The target is ribonuclease VapC from an Actinomycetes bacterium, or possibly one domain of it. The site is a mostly helical surface, bordered by loop and strand, where charged side chains lie among hydrophobic ones. The binder is a 122-residue nanobody, numbered sequentially along its chain rather than by an antibody scheme. Every structure and outcome here is a computed prediction, and none has been measured.

Target sequence: MRVYCDANILLKRVLNEPDSADIESRLEQLLLENAELLSSQITQVEVERTMRRVAGMRQPLQVESALGQVTLVDLKEPVFQNAADVPYRYLTALDAIHVATAFTVSADLVLTLDKQMRAACEELGMAVGP

Starting nanobody: QVQLVESGGGLVQAGGSLRLSCAASGRTSRIDAYGWFRQAPGKERDIVAAISTFRGRTYYADSVKGRFTISRDNAKNTVYLQMNSLKPEDTAVYYCNAVMPNVRGGGLEDSWGQGTQVTVSS

Modelled complex:
């Protein structure tokens, strides 16, 4: 089972927010079931920038913990071409890259909290959670 | 619980080398990353280097790139910091840090060693 996780989902592993425990438990259970957790190379940038903003300094260990056991998919030409074709209403270019990456790797499930990303994934026939 | 014990610090002349070790014990399988930090008197504790357990990715502060190397021996649960071309400004207490998921879920917890003194004389 291939599970694509956006940056906000993975950040719940390192940020103590109201939904962090539930999301972390979901990811742990998927890993116990041998799911392949995937994200984008761009996700590393998002996680690094968010951790630096929240903490006021670089947080390399926390970044690696957020990305723990996650395969980062390279940004290659098929992703960019697919990103241009993602349903575009209210979707940023960054979110389109996430949706396109999930589609390109044939993800069985996309985990996101973003309503527009969910709608785009569902229009492309991908299952979305949590 | 994770316990970290640093060793290998000491006095060395400028241009010399030291190898620090950090032995981890306890529930080490949950550790996502290790790091070395340092703190000179009157200064804040700053990151020196880090290594991830999943991909082995390494990070270095700009001030130590090309001189210091972090490495890990998975079988011994030990992390090393090879410090070459040492300078007086590298003088500090060096701390090992390990980061892991919080036991109850949600966020992270970490463990710190007691620190080991490195003194570089000119």
């Amino acid at each position: 089972m291939r599970v694509y996780c956006d940056a906000n989902i993975l950040l719940k592993r390192v940020l103590n927010e109201p939904d962090s425990a539930d999301i972390e438990s979901r990811l742990e259970q998927l890993l116990l079931e041998n799911a392949e957790l995937l994200s984008s190379q761009i996700t590393q940038v998002e996680v690094e920038r968010t951790m630096r903003r929240v903490a006021g300094m670089r947080q390399p260990l926390q970044v690696e913990s957020a990305l723990g056991q996650v395969t980062l998919v390279d940004l290659k030409e098929p992703v960019f071409q697919n990103a241009a074709d993602v349903p575009y209403r209210y979707l940023t270019a960054l979110d389109a890259i996430h949706v396109a990456t999930a589609f390109t790797v044939s993800a069985d499930l996309v985990l996101t909290l973003d309503k527009q990303m969910r709608a785009a994934c569902e229009e492309l026939g991908m299952a979305v959670g949590p | 619980q994770v316990q970290l014990v640093e060793s290998g610090g000491g006095l060395v002349q400028a241009g010399g080398s030291l190898r620090l070790s950090c032995a981890a014990s306890g529930r080490t399988s949950r550790i996502d990353a290790y790091g070395w930090f340092r703190q000179a008197p009157g200064k804040e504790r700053d990151i020196v280097a880090a290594i991830s357990t999943f991909r082995g990715r390494t990070y270095y502060a700009d001030s130590v790139k090309g001189r210091f190397t972090i490495s890990r021996d998975n079988a011994k649960n030990t992390v090393y910091l090879q410090m070459n071309s040492l300078k007086p400004e590298d003088t500090a207490v060096y701390y090992c840090n390990a980061v892991m998921p919080n036991v109850r879920g949600g966020g992270l917890e970490d463990s710190w060693g007691q620190g080991t003194q490195v003194t570089v004389s000119s």

Initially, the binder's Ala33, Phe37, Ala50 and Val99 gather around the target's Leu61. Arg55 and Arg57 of CDR2 form salt bridges with the target's Glu64, while CDR3 reaches its Val14 and Glu24. Each mutant is made from and compared with the incumbent, the highest-ranked design at that point. Edited positions always belong to the binder, and the residues they touch to the target.

The first mutant combines A33S in CDR1 and V99G in CDR3, where both original side chains rest against Leu61. It is expected to be a far weaker binder. No reliable complex emerges, plausibly because adding a hydroxyl and removing a valine side chain leave the leucine with poorer hydrophobic cover.

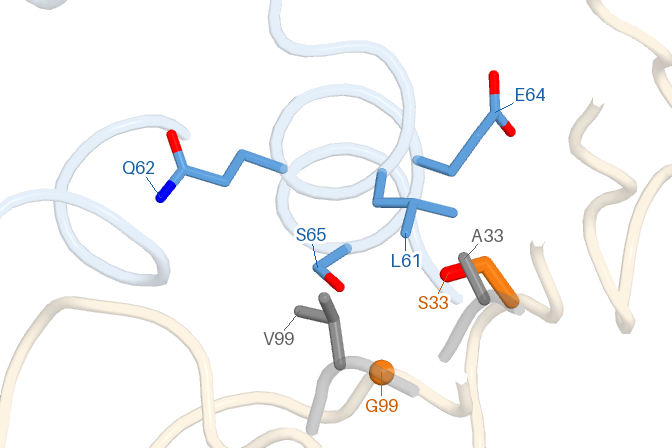
A33S and V99G near the target's Leu61, Gln62, Glu64 and Ser65, with old side chains gray, new ones orange and target residues blue. Only one of the repeated predictions is pictured each time, with dashes for its possible hydrogen bonds; the text counts only contacts that most of the models share.

A33W alters the same Leu61 contact, and G107I replaces a CDR3 glycine that grazes Lys12, Arg13, Val14 and Glu24. The calculation strongly disfavors the pair and cannot place the binder with confidence. Either large side chain could crowd a space previously occupied by a very small residue.

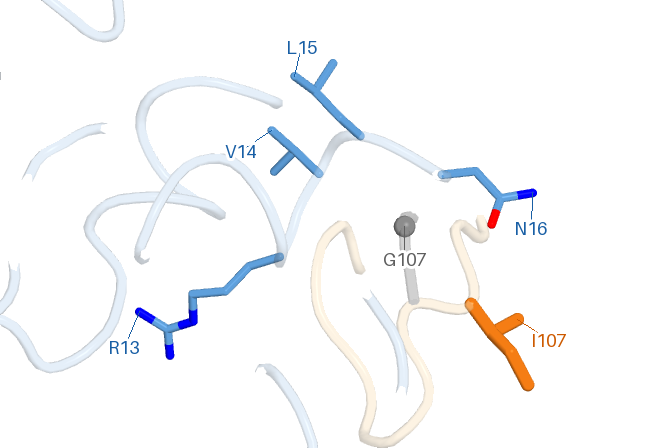
G107I, overlaid on the incumbent's pose, with the target's Arg13, Val14, Leu15 and Asn16.

Within CDR3, V103P changes a residue with no lasting target contact, and L108I one that lies against Val14, Gln62 and Ser65. This mutant ranks higher and becomes the incumbent. Ile108 retains Val14 and Gln62 but leaves Ser65, while Pro103 remains unengaged. Elsewhere, the binder's Ile47 gains contact with Leu61 as Ala33 loses it, and Arg55 trades backbone hydrogen bonds to Leu67 and Val70 for a hydrogen bond to Gln44 and contact with Leu72. Proline and β-branched isoleucine may both stiffen the loop, though their contributions cannot be separated.

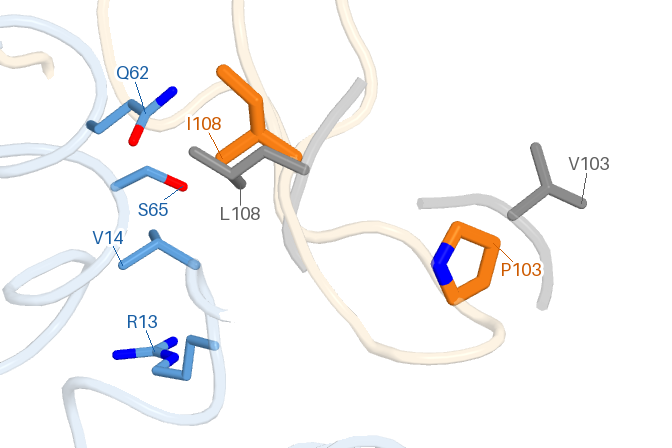
L108I and V103P, shown with the target's Arg13, Val14, Gln62 and Ser65.

F54N removes a CDR2 ring that leans on Gln69 and Val70, and G106T replaces a glycine now loosely adjoining Lys12, Leu15, Asn16, Ser20 and Glu24. By the model, the mutant is less likely to bind. Asn54 only brushes Gly68 and Gln69, Thr106 only Asn16, and the binder's Ile47, Arg55 and Arg57 each lose some packing. Giving up the broad aromatic surface is one likely cost.

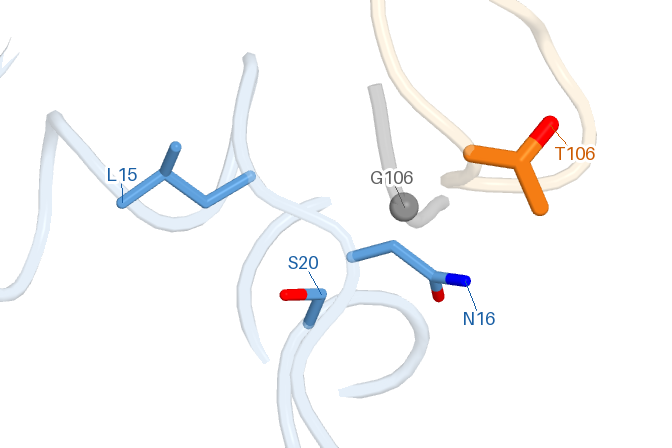
G106T beside the target's Leu15, Asn16 and Ser20.

F54P takes the same ring away from Gln69 and Val70, while I108L restores leucine against Val14 and Gln62. The change is computed to be highly unfavorable, with no dependable binding geometry. Since the starting design accommodates Leu108, suspicion falls more on the proline, which could distort CDR2.

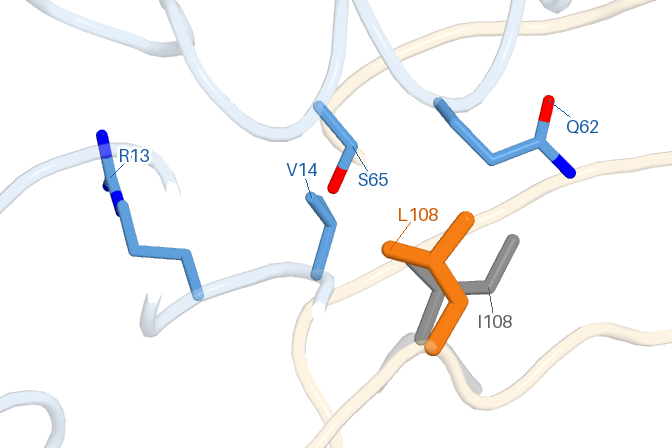
I108L among the target's Arg13, Val14, Gln62 and Ser65.

A50W enlarges a CDR2 residue touching Leu61, and G106S modifies the glycine near Asn16 and Ser20. This mutant ranks far lower, and its position on the target is unresolved. Tryptophan may fill the room that Leu61 needs, although the serine could also disturb CDR3.

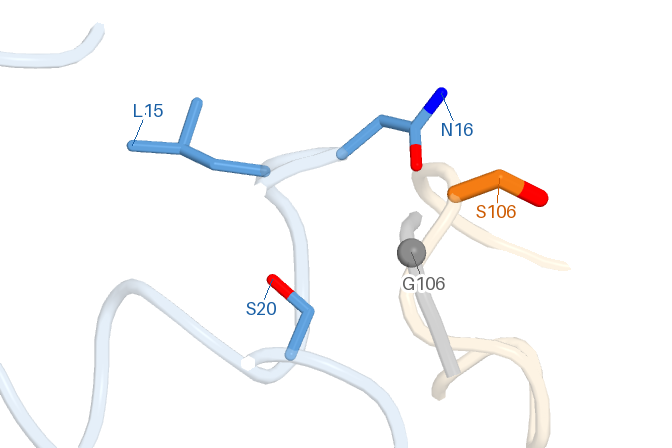
G106S with the target's Leu15, Asn16 and Ser20.

P101V replaces a CDR3 proline in marginal contact with Arg13, Glu24 and Ser65, and G105T a glycine whose backbone hydrogen-bonds to Glu24. The result is expected to be a stronger binder, and both edits are carried forward. Val101 settles firmly against the residues that proline only skimmed, and Thr105 forms a backbone-to-backbone hydrogen bond with Ala21. The binder's Gly107 bonds similarly to Arg13, Pro103 reaches Glu28, and Ala33 regains Leu61, while Ile47, Arg55 and Arg57 shed some packing. A better-seated CDR3 appears to outweigh those losses.

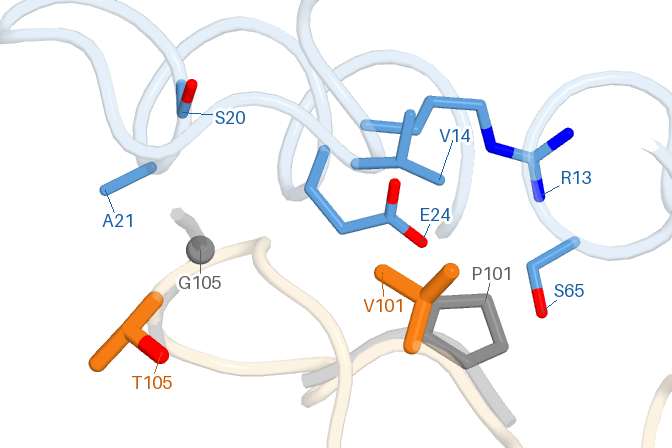
P101V and G105T with the target's Arg13, Val14, Ser20, Ala21, Glu24 and Ser65.

D32G removes a CDR1 aspartate that touches and hydrogen-bonds to Ser65, and R104N shortens an arginine with only glancing contact to Ala21. The mutant is much less likely to bind, by the model, which finds no convincing arrangement. Loss of the aspartate's grip on Ser65 is the more evident explanation.

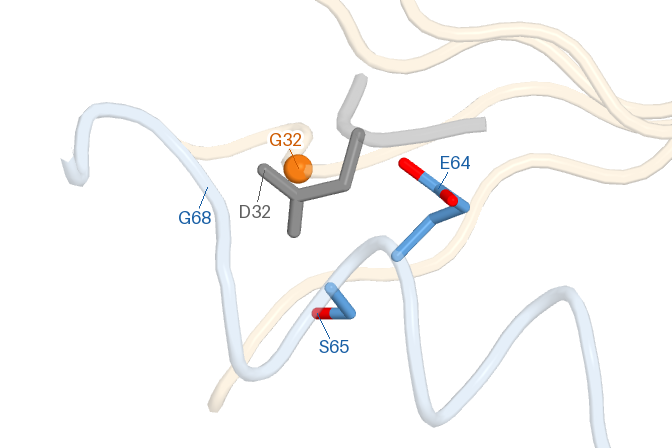
D32G near the target's Glu64, Ser65 and Gly68.

P103V reverts the proline now resting on Glu28, while G106F puts a ring where glycine skirts Arg13, Ser20, Ala21 and Glu24. The pair is computed to be very unfavorable and yields no trustworthy complex. Valine was tolerated at 103 earlier, so the phenylalanine, possibly too bulky for this turn, is the likelier cause.

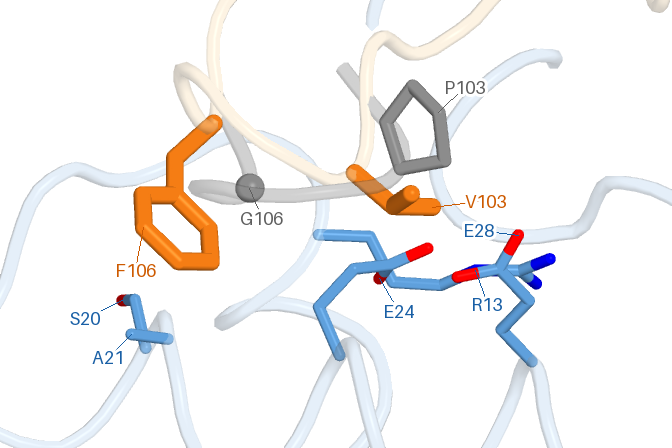
G106F and P103V with the target's Arg13, Ser20, Ala21, Glu24 and Glu28.

Y34V shrinks a CDR1 residue at the fringe of Leu61, and F54Y adds a hydroxyl to the ring against Gln69 and Val70. The mutant ranks about level with the incumbent, which is retained. Val34 stays peripheral, and Tyr54 keeps Gln69 but not Val70. The binder's Ser52 gains a hydrogen bond to Glu64, and Arg55 switches from Gln44 to Leu67. These exchanges seem to balance.

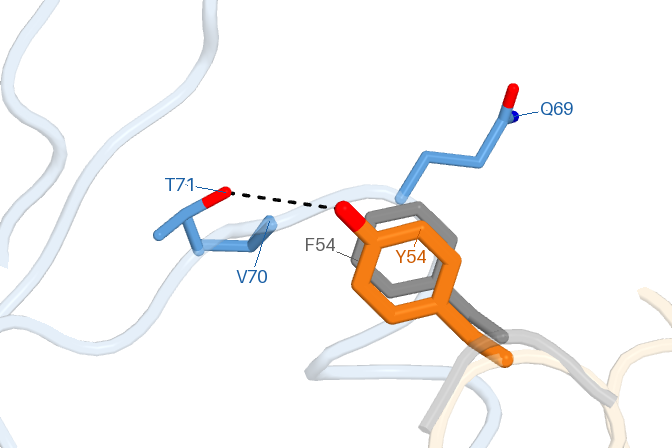
F54Y beside the target's Gln69, Val70 and Thr71.

D32N neutralizes the aspartate bonded to Ser65, and R104G removes the side chain near Ala21. The calculation disfavors this mutant. Asn32 still touches Ser65 but loses the hydrogen bond, while the Gly104 backbone gains one to Ser25. The binder's Arg57 loses its salt bridge with Glu64, and Pro103 leaves Glu28. The carboxylate may be a better partner for serine than the amide, though a looser CDR3 could contribute.

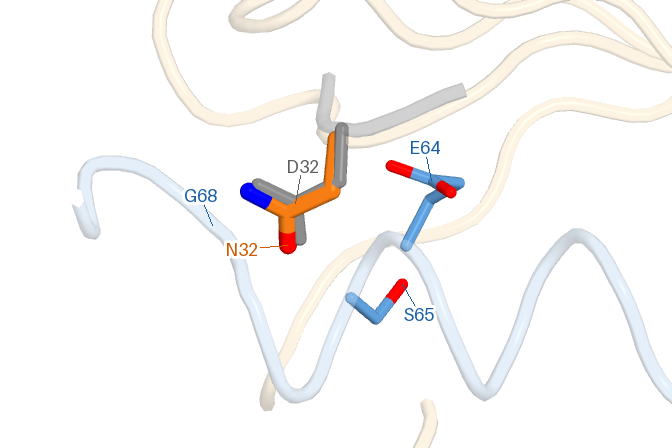
D32N with the target's Glu64, Ser65 and Gly68.

D32H again replaces the partner of Ser65, this time alongside Y34W at the edge of Leu61. A far weaker binder is expected, and no settled complex is obtained. Histidine may fail to reproduce the aspartate's hydrogen bond, and tryptophan may crowd its neighbors.

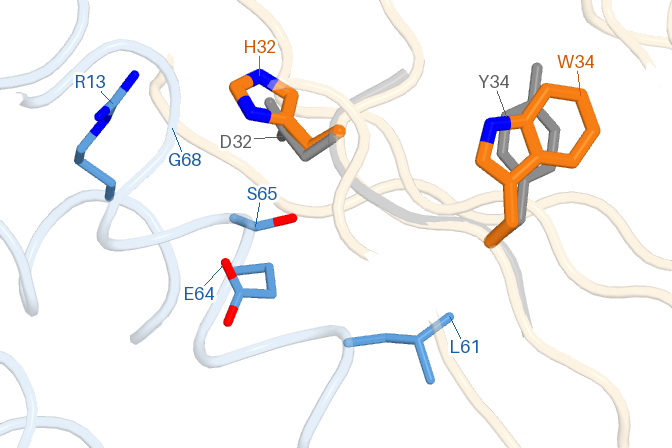
D32H and Y34W, overlaid on the incumbent's pose, with the target's Arg13, Leu61, Glu64, Ser65 and Gly68.

Y34D replaces the tyrosine bordering Leu61, and Y59E the CDR2 tyrosine lying against Arg58 and Pro60. The mutant ranks much lower, with its docking uncertain. Glutamate might in principle pair with Arg58, but it offers Pro60 no flat surface, and both edits bring charge toward a hydrophobic patch.

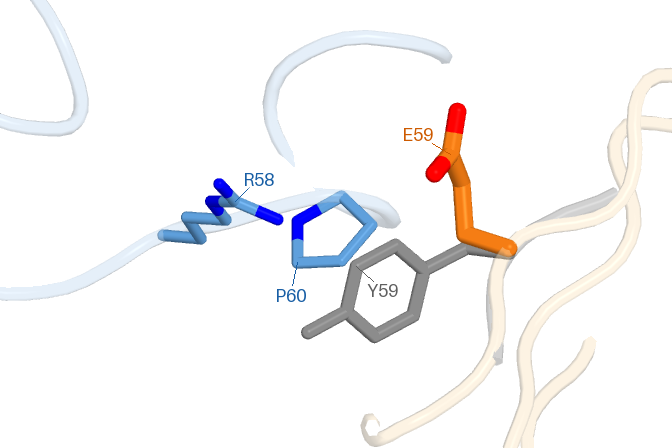
Y59E, overlaid on the incumbent's pose, with the target's Arg58 and Pro60.

A50Y enlarges the alanine against Leu61, and V101E charges the position contacting Arg13, Glu24 and Ser65. The calculation heavily disfavors the combination and gives no credible orientation. Tyrosine may obstruct Leu61, as tryptophan may have done, while the glutamate risks repulsion from Glu24 despite the nearby arginine.

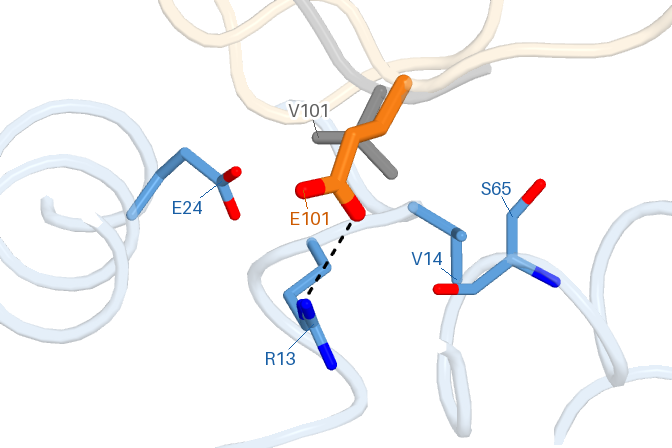
V101E among the target's Arg13, Val14, Glu24 and Ser65.

S52D changes a CDR2 serine touching Glu64, and G106W the glycine alongside Arg13, Ser20, Ala21 and Glu24. By the model, binding becomes far less likely, and no well-defined complex forms. Aspartate would probably repel Glu64, and tryptophan may not fit the CDR3 turn.

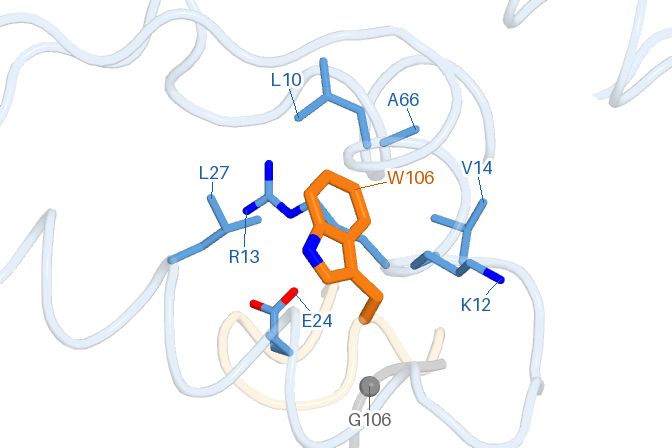
G106W, overlaid on the incumbent's pose, with the target's Leu10, Lys12, Arg13, Val14, Glu24, Leu27 and Ala66.

T105I replaces the threonine whose backbone bonds to Ala21, and G106N the lightly engaged glycine next to it. The outcome is computed to be strongly unfavorable. Asn106 does contact Ala21, but Ile105 has no persistent partner, and the binder's Gly107 loses its bond to Arg13. Val101 leaves Glu24 and Ala33 leaves Leu61, while Ile47, Arg55 and Arg57 recover some packing. The loss of both backbone bonds suggests that CDR3 has shifted out of its seat.

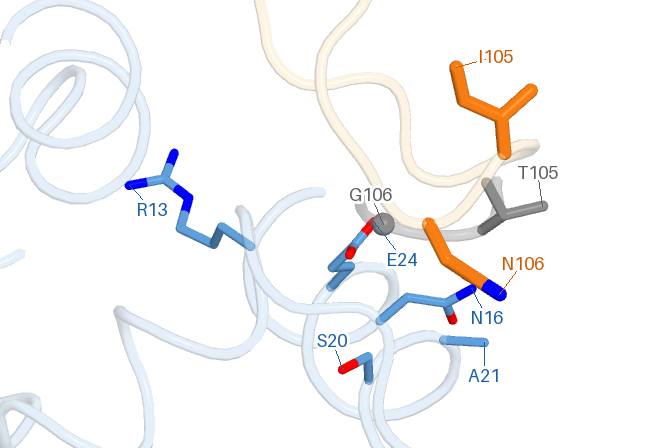
G106N and T105I with the target's Arg13, Asn16, Ser20, Ala21 and Glu24.

F54Y returns to the ring against Gln69 and Val70, now with V101L at the position touching Arg13, Glu24 and Ser65. The change is computed to be roughly neutral, so the incumbent stays. Both new residues preserve those contacts, suggesting that similar side chains are interchangeable here. The binder's Arg55 trades Gln44 for the backbones of Leu67 and Val70, and Thr105 loses its bond to Ala21, so that bond alone seems dispensable.

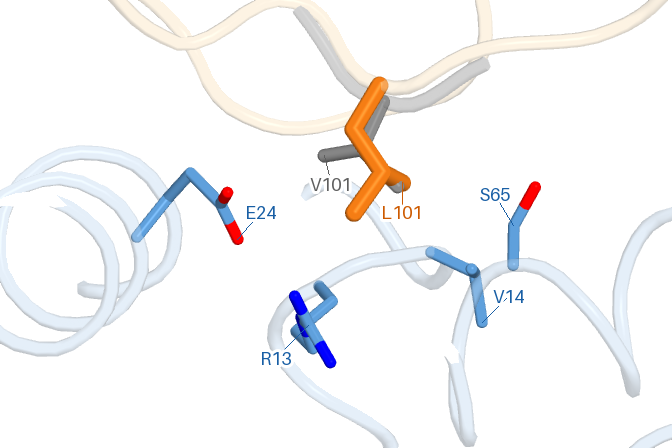
V101L with the target's Arg13, Val14, Glu24 and Ser65.

The best design overall is therefore the seventh mutant, which adds P101V and G105T to V103P and L108I, all in CDR3. It is expected to be a far stronger binder than the starting nanobody, although confidence in its predicted interface is only moderate.

Final nanobody: QVQLVESGGGLVQAGGSLRLSCAASGRTSRIDAYGWFRQAPGKERDIVAAISTFRGRTYYADSVKGRFTISRDNAKNTVYLQMNSLKPEDTAVYYCNAVMVNPRTGGIEDSWGQGTQVTVSS

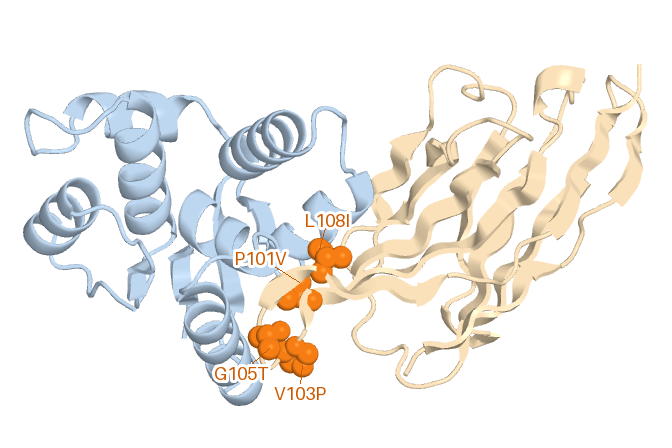
The whole final complex, with the target pale blue, the binder pale orange and side chains that differ from the start as orange spheres.

Because the edits came in pairs, preferences at individual positions remain inferences. The predictions favor a snug hydrophobic enclosure for the target's Leu61, built from the binder's small Ala33 and Ala50 together with Phe37 and Val99. Beside it, Ile47 and Tyr59 cover the target's Pro60, and phenylalanine or tyrosine at 54 suits its Gln69 and Val70 region. Polar contacts surround this core. The binder's Asp32 hydrogen-bonds to Ser65, a neutral Ser52 adjoins Glu64, and Arg55, Arg57 and Arg30 meet the target's acids, Glu64, Glu48 and Glu28.

In CDR3, the predictions favor valine or leucine at 101 against Arg13, Glu24 and Ser65, proline at 103 against Glu28, and isoleucine at 108 against Val14 and Gln62. They also favor Thr105, Gly106 and Gly107, a stretch whose backbone bonds to the target's Ala21 and Arg13. They argue against bulky residues at 33 or 50, new acids near the target's glutamates or hydrophobic patch, and removal of Asp32 or the rings at 54 and 59. Gly106 is likewise best left alone, since every mutant that gives it a side chain ranks lower.